# Designing a minibinder against a Fic family protein

The target was a Fic family protein from Eubacteriales.

Target sequence: MKSSWDYVVNLSRTNSSDLSKEVICDIHSKVAKDEALIVGGFRNGNIGIAGTVKYNCINSSDLEEVFKADIDKINSIDNLLEKAIIINLWLSYCKFFYDGNKRTARLSSNLILLSNDIGVLSIPARYKVEYNKLMLDFYETLEADEVIKFILEKCITFFHGFNYKKYN

Starting binder: MKSIKEYFKEILEIIKNAKSIEELKKAFEEAVAVIDYFDTMKYDSLLMEMTRSYMKLDTESYEDVKKEFIELLEKVV

In silico complex, binder last:
């Protein structure tokens, strides 16, 4: 959504290399405006066919604990390109929100990339099926190497002068 | 604007009439794009099951995968 992108671009001018729950929830509020059951906050229930919890769906009562445990680890990642990619994977996997989890994940990742003049993460239409297959494998095994490689090679457009190989 | 269920009904009809692996692959690509666009966790299980079925096209019967796609989509339309 253009307005959520504009929000992230503007925020990137004053943001540091770290994320907070408040920032991620603010991004979600722009993404899910008028769409999600809870906007700008974690879900308080599970969504699925007949209430079925997916194999990678965290119980809503655990979301705060999971976020608290994970965010400090993520913010301690020194390699900012790696951090941005991990943020995309982490938010996509955990699904803290009722709707807009993928868009929030991509925008949160792009906040870090833009704040540090690295580039832009976007999943090209021609790669959406392959990306989906790699994400499924990541969800099932928690092995991220192949999906990280794919994102680096196919899904990030680097700004002029950024040395991608320095961070590989 | 079409609802996600209206998109699923269209995709289901395409699959029912599919005559080739190429047509099944295109229908699956459309399903991925639709679910990604709406970005709701409501259909995460559907996406995972369809993806597992799709991956069988390399090693199993086209007719088995077609049948599985139909069964999965019929549950959500």
């Amino acid at each position: 959504m253009k307005s959520s992108w504009d929000y992230v671009v503007n925020l990137s001018r004053t943001n540091s290399s770290d994320l907070s729950k408040e920032v991620i929830c603010d991004i979600h509020s722009k993404v899910a405006k008028d769409e999600a059951l809870i906007v700008g906050g974690f879900r308080n229930g599970n969504i699925g066919i007949a209430g079925t919890v997916k194999y990678n769906c965290i119980n809503s009562s655990d979301l705060e604990e999971v976020f608290k445990a994970d965010i400090d680890k993520i913010n301690s990642i020194d390699n900012l390109l790696e951090k941005a990619i991990i943020i995309n994977l982490w938010l996509s996997y955990c699904k803290f929100f009722y709707d807009g989890n993928k868009r929030t994940a991509r925008l949160s990742s792009n906040l870090i990339l833009l704040s540090n003049d690295i580039g832009v993460l976007s999943i090209p239409a021609r790669y959406k099926v392959e990306y989906n297959k790699l994400m499924l494998d990541f969800y099932e095994t928690l092995e991220a190497d192949e999906v990280i490689k794919f994102i680096l090679e196919k899904c990030i457009t680097f700004f002029h002068g950024f040395n991608y190989k320095k961070y590989n | 604007m079409k609802s996600i269920k209206e998109y699923f009904k269209e995709i289901l009809e395409i699959i029912k009439n599919a005559k080739s692996i190429e047509e099944l692959k295109k229908a699956f690509e459309e399903a991925v794009a639709v679910i990604d666009y709406f970005d709701t966790m409501k259909y995460d299980s559907l996406l995972m099951e369809m993806t597992r079925s799709y991956m069988k096209l390399d090693t199993e019967s086209y007719e088995d995968v077609k049948k599985e796609f139909i069964e999965l989509l019929e549950k959500v339309v």

Every structure and binding effect described here was predicted by computation, and none is an experimental finding.

## Round 1: Y37K/M41A/M48H

We began with three binder mutations. Tyr37, in helix 2, had a backbone hydrogen bond to target Arg103. The loop residue Met41 lay against target Arg43, Ile47, Lys95 and Tyr98, and Met48, in helix 3, against Tyr55 and Leu136.

The variant's predicted affinity increased greatly, and it became the working design. Lys37 had no stable contact, and Ala41 kept only Ile47. His48 retained both of methionine's partners and added a hydrogen bond to target Glu140. That polar contact may have helped, but we could not separate the three contributions.

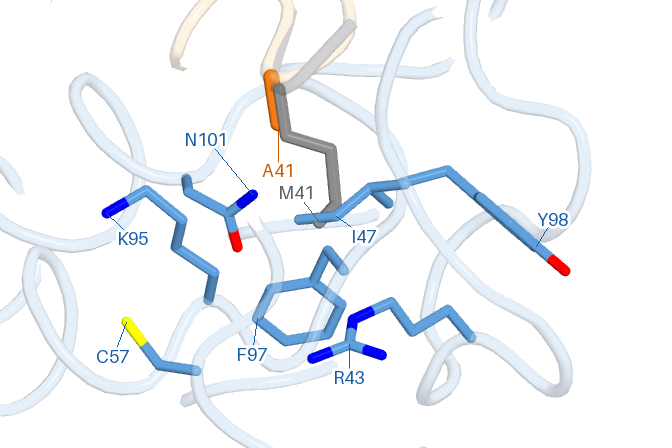
M41A, with the old side chain gray, the new one orange, and target residues including Arg43, Ile47, Lys95 and Tyr98 blue. These views use one predicted model apiece and draw its polar contacts as dashes; the text goes by what most predictions agree on, which may be fewer bonds.

## Round 2: E29A

Glu29, in binder helix 2, rested against target Val129. The E29A variant was predicted to engage the target much less strongly than the working design did, so we kept glutamate. Alanine hardly reached the valine. Perhaps glutamate's methylene groups had covered it, though so small a contact change did not fully explain the loss.

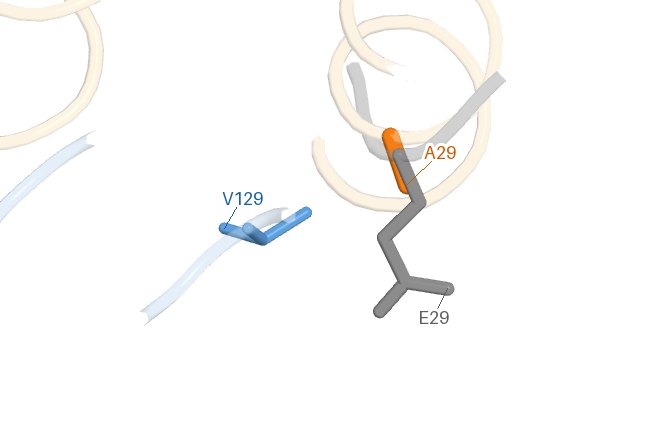
E29A beside target Val129.

## Round 3: F28I

Next door, binder Phe28 also leaned on target Val129. There was reason to expect that F28I made binding much weaker, and phenylalanine stayed. Isoleucine found no lasting contact, the binder shifted, and helix 3 lost packing on target Val53 and Leu136. The aromatic ring probably supplied the reach needed to seat the binder.

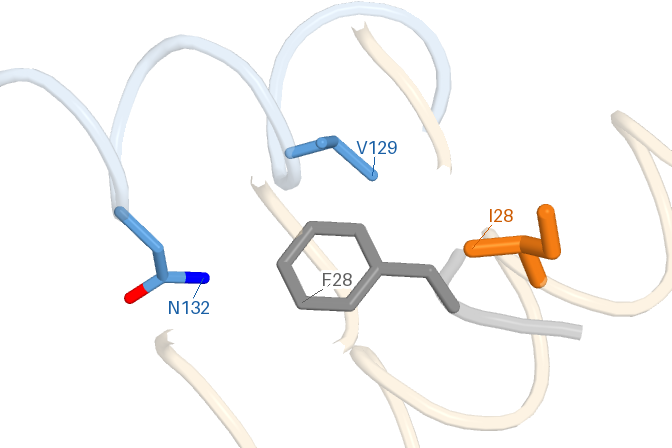
F28I with target Val129 and Asn132.

## Round 4: M55E

Met55, in binder helix 3, only grazed target Lys133 and Asp137. After M55E, the model had the binder holding far tighter, and we carried the mutation forward.

Glu55 settled against Lys133, and binder Lys42 gained a backbone hydrogen bond with target Ile49. The attraction to lysine plausibly outweighed the repulsion from nearby Asp137.

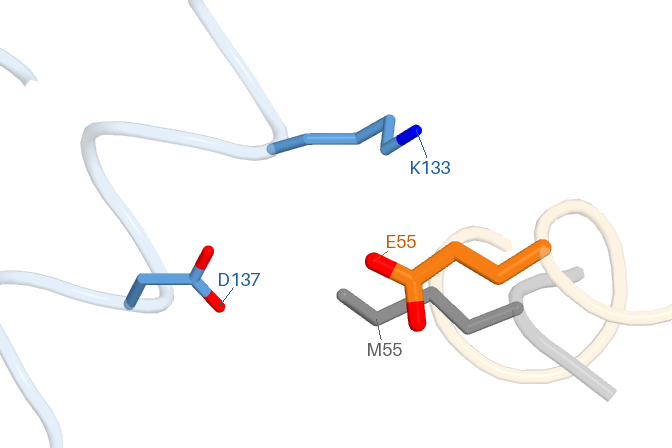
M55E with target Lys133 and Asp137.

## Round 5: D39E/H48L/Y54I

In the binder's loop, Asp39 hydrogen-bonded to the target backbone from Gly100 to Arg103 and formed a salt bridge with Arg103. In helix 3, His48 touched target Leu136 and bonded to Glu140, while Tyr54 lay on Val129.

The triple variant's computed affinity decreased sharply, and we set it aside. The model could not place it reliably on the target. A longer acid might have fitted the backbone site poorly, and leucine could not reproduce histidine's hydrogen bond, but no single mutation could be blamed.

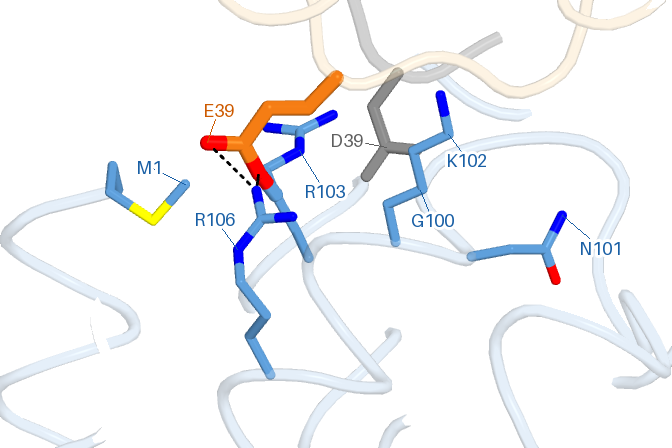
D39E with target Gly100, Asn101, Lys102 and Arg103.

## Round 6: D39G

Here binder Asp39, with its bonds to target Gly100 through Arg103, was changed alone. The D39G variant engaged the target far less strongly in the prediction, so aspartate remained.

Glycine kept just a backbone hydrogen bond to Arg103, and new contacts elsewhere did not compensate. Consecutive backbone NH groups beside a positive side chain make a good cradle for a carboxylate, and removing the carboxylate probably cost the binder an anchor.

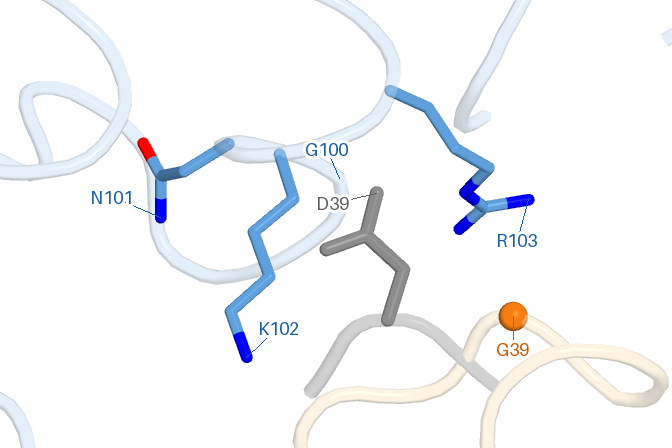
D39G with the target stretch from Gly100 to Arg103.

## Round 7: T51I

Thr51, in binder helix 3, hydrogen-bonded to target Asn132 and touched Lys133 and Leu136. The model gave reason to expect that T51I made binding stronger, and it joined the working design.

Ile51 fitted against Asn132 and Lys133. Binder Asp36 took up a hydrogen bond to Asn132 and switched its salt bridge from target Lys128 to Lys102, while Glu29 came away from Val129. Isoleucine may have suited the hydrocarbon stem of Lys133, with Asp36 satisfying the asparagine instead.

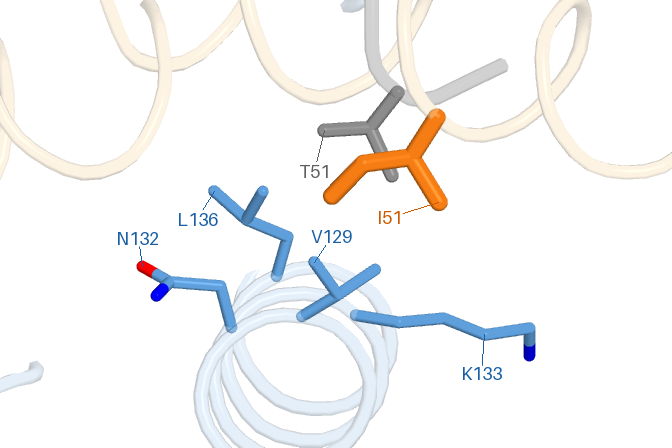
T51I with target Val129, Asn132, Lys133 and Leu136.

## Round 8: A41W

Back in the binder's loop, Ala41 sat against target Ile47 and Lys95. After A41W, the binder was predicted to hold more loosely, so we kept alanine.

Tryptophan touched Ile47 and Tyr98 and made a backbone hydrogen bond to Asp99. However, binder Asp44 lost its hold on target Tyr55, and Lys37 its bond to Arg103. The large ring may have won its contacts by displacing its neighbors.

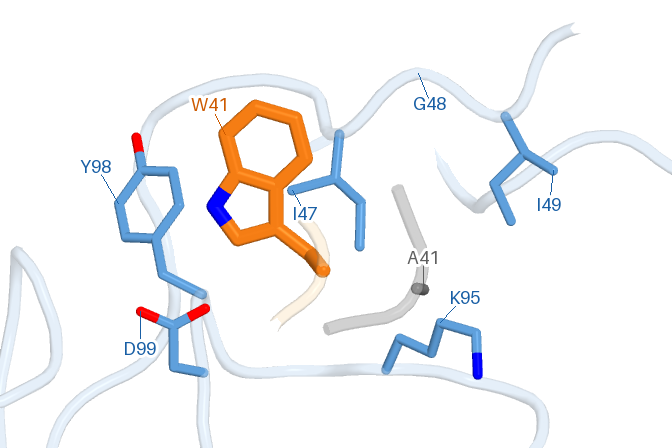
A41W with target Ile47, Lys95, Tyr98 and Asp99.

## Round 9: K42Y

The adjacent binder residue, Lys42, only brushed the target loop from Ile47 to Ala50. The K42Y variant's predicted affinity was roughly maintained, and the working design kept lysine.

Tyrosine lay along Gly48, Ile49 and Ala50, and both it and binder Leu46 made backbone hydrogen bonds with Ala50. The contacts did not explain why this fuller interface brought no clear gain.

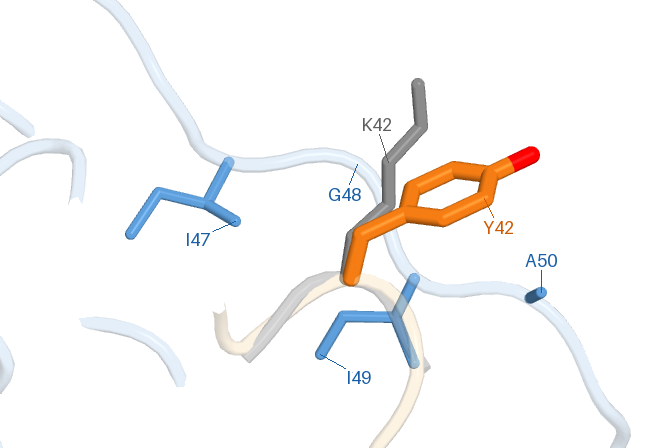
K42Y with target Ile47, Gly48, Ile49 and Ala50.

## Round 10: E49D

Glu49, in binder helix 3, touched and hydrogen-bonded to target Thr52. The E49D variant was modelled as engaging the target less strongly than the working design did, and we dropped it.

Aspartate kept those contacts and added a bond to the Thr52 backbone, but binder Asp44 stopped packing against target Tyr55. The shorter side chain may have pulled the helix slightly out of place, although the evidence was thin.

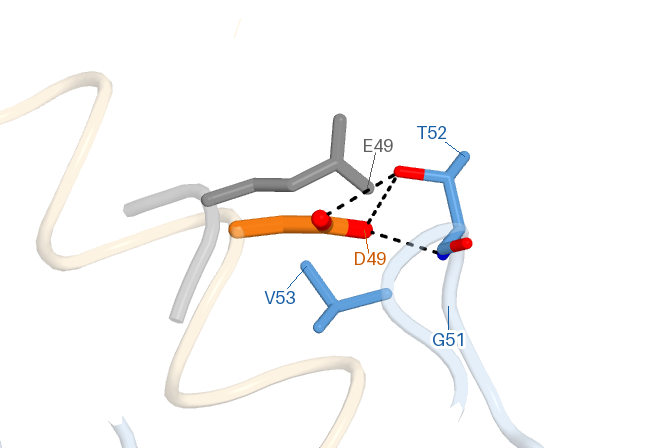
E49D with target Gly51, Thr52 and Val53.

## Round 11: K42H/D44I/R52K

Binder Lys42 skimmed the target's Ile47–Ala50 loop. In helix 3, Asp44 touched target Tyr55 and Leu136, with a backbone hydrogen bond to Tyr55 and a salt bridge to Lys95. Arg52 paired with target Glu140.

We had reason to expect that this combination made binding much weaker, and it was not adopted. His42 bonded to the backbone of Gly48 and Ala50, and Ile44 nestled among Ile49, Tyr55, Leu136 and Tyr139, but Lys52 found no regular partner. Losing two salt bridges plausibly outweighed the added packing, though neither loss was tested alone.

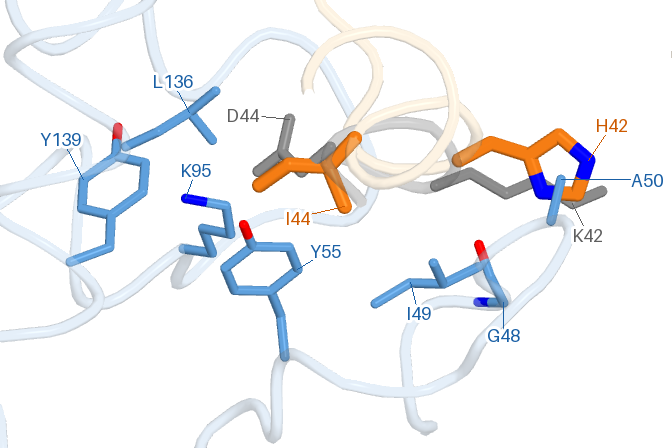
D44I and K42H with target Gly48, Ile49, Ala50, Tyr55, Lys95, Leu136 and Tyr139.

## Round 12: I51D

We returned to binder Ile51, which rested on target Asn132 and Lys133. After I51D, the binder was expected to hold far more loosely, and isoleucine stayed.

No trustworthy bound arrangement emerged. With threonine tolerated and isoleucine preferred, this site seemed to reward nonpolar surface. Burying a carboxylate there was probably costly, even beside a lysine.

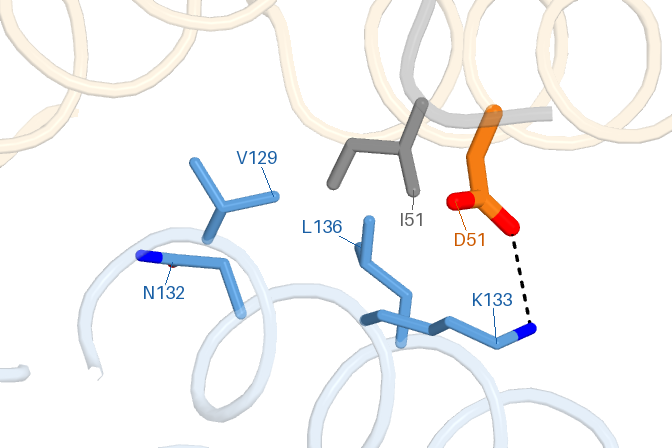
I51D with target Val129, Asn132, Lys133 and Leu136.

## Round 13: F38R/H48K/Y54W

Phe38, in binder helix 2, made only glancing contact with target Asp99 and Arg103, as did Tyr54 with Val129. His48 by now touched target Val53, Leu136 and Glu140 and hydrogen-bonded to Tyr55 and Asp137.

The variant's modelled affinity decreased steeply, leaving the working design unchanged. Arg38 remained peripheral, and Trp54 made no consistent contact. Lys48 formed a salt bridge with Glu140 and a bond to the Thr52 backbone, but gave up Leu136 and both of histidine's hydrogen bonds. That trade may have hurt, as may either of the other mutations.

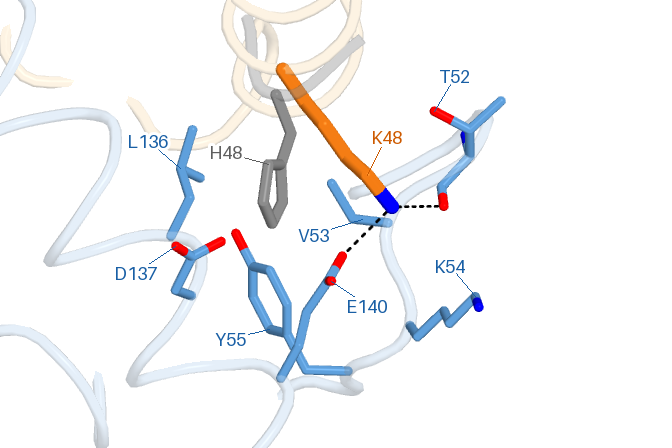
H48K with target Thr52, Val53, Tyr55, Leu136, Asp137 and Glu140.

## Round 14: D36Y

Asp36, in binder helix 2, had a salt bridge with target Lys102, a hydrogen bond to Asn132 and a backbone bond to Arg103. The D36Y variant was predicted to engage the target much less strongly, so we retained aspartate.

The model found no convincing way to dock it. A bulky, neutral ring was presumably a poor substitute for a small acid in these positively charged surroundings.

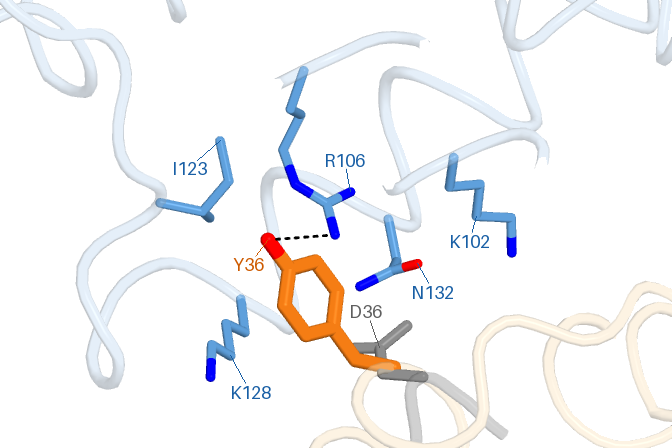
D36Y with target Lys102, Arg106, Lys128 and Asn132.

## Round 15: F38Q

Binder Phe38, at the fringe of target Asp99 and Arg103, was now changed alone. The prediction was that F38Q made binding much weaker, and phenylalanine stayed.

Glutamine scarcely touched Arg103. Elsewhere, Asp36 gained a salt bridge with target Lys128 but lost Asn132, Lys37 lost Arg103, and Asp44 lost Lys95. The direct contacts explained little, so the ring may have supported the binder's own shape. This also made F38R a suspect in round 13.

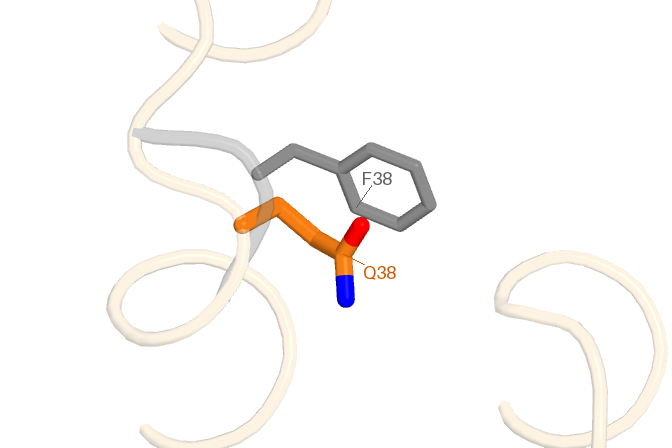
F38Q, with no target residue near enough to be drawn.

## The resulting design

The best design was the one from round 7, carrying Y37K/M41A/M48H/T51I/M55E. Its predicted binding was far stronger than the starting binder's, and its interface was modelled with confidence.

Final binder: MKSIKEYFKEILEIIKNAKSIEELKKAFEEAVAVIDKFDTAKYDSLLHEMIRSYEKLDTESYEDVKKEFIELLEKVV

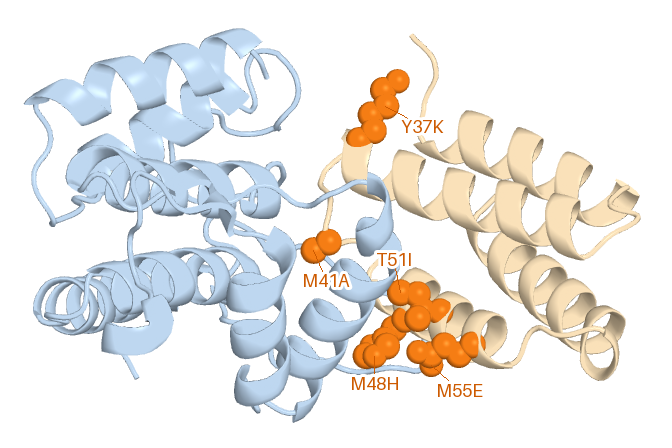
The whole final complex, with the target pale blue, the binder pale orange and the changed side chains as orange spheres.

## What this target wanted

The predictions favored small acids at two binder positions: Asp39 against the target's Gly100–Arg103 backbone, and Asp36 between Lys102 and Asn132. They also favored aromatic Phe28 on target Val129, nonpolar Ile51 against Asn132 and Lys133, and acidic Glu55, which ended in a salt bridge with Lys133.

His48, combining packing with hydrogen bonds, looked worth keeping, as did the salt bridges from Asp44 to target Lys95 and Arg52 to Glu140. These three were changed only in combinations, so that evidence was weaker.

The predictions argued against tryptophan at binder position 41, an acid at 51, removing the acids at 36 or 39, and shortening Glu29 or Glu49. Phe38 was best left alone despite hardly meeting the target. Extra contacts were not enough by themselves: the favored designs improved the local fit while keeping the main anchors in place.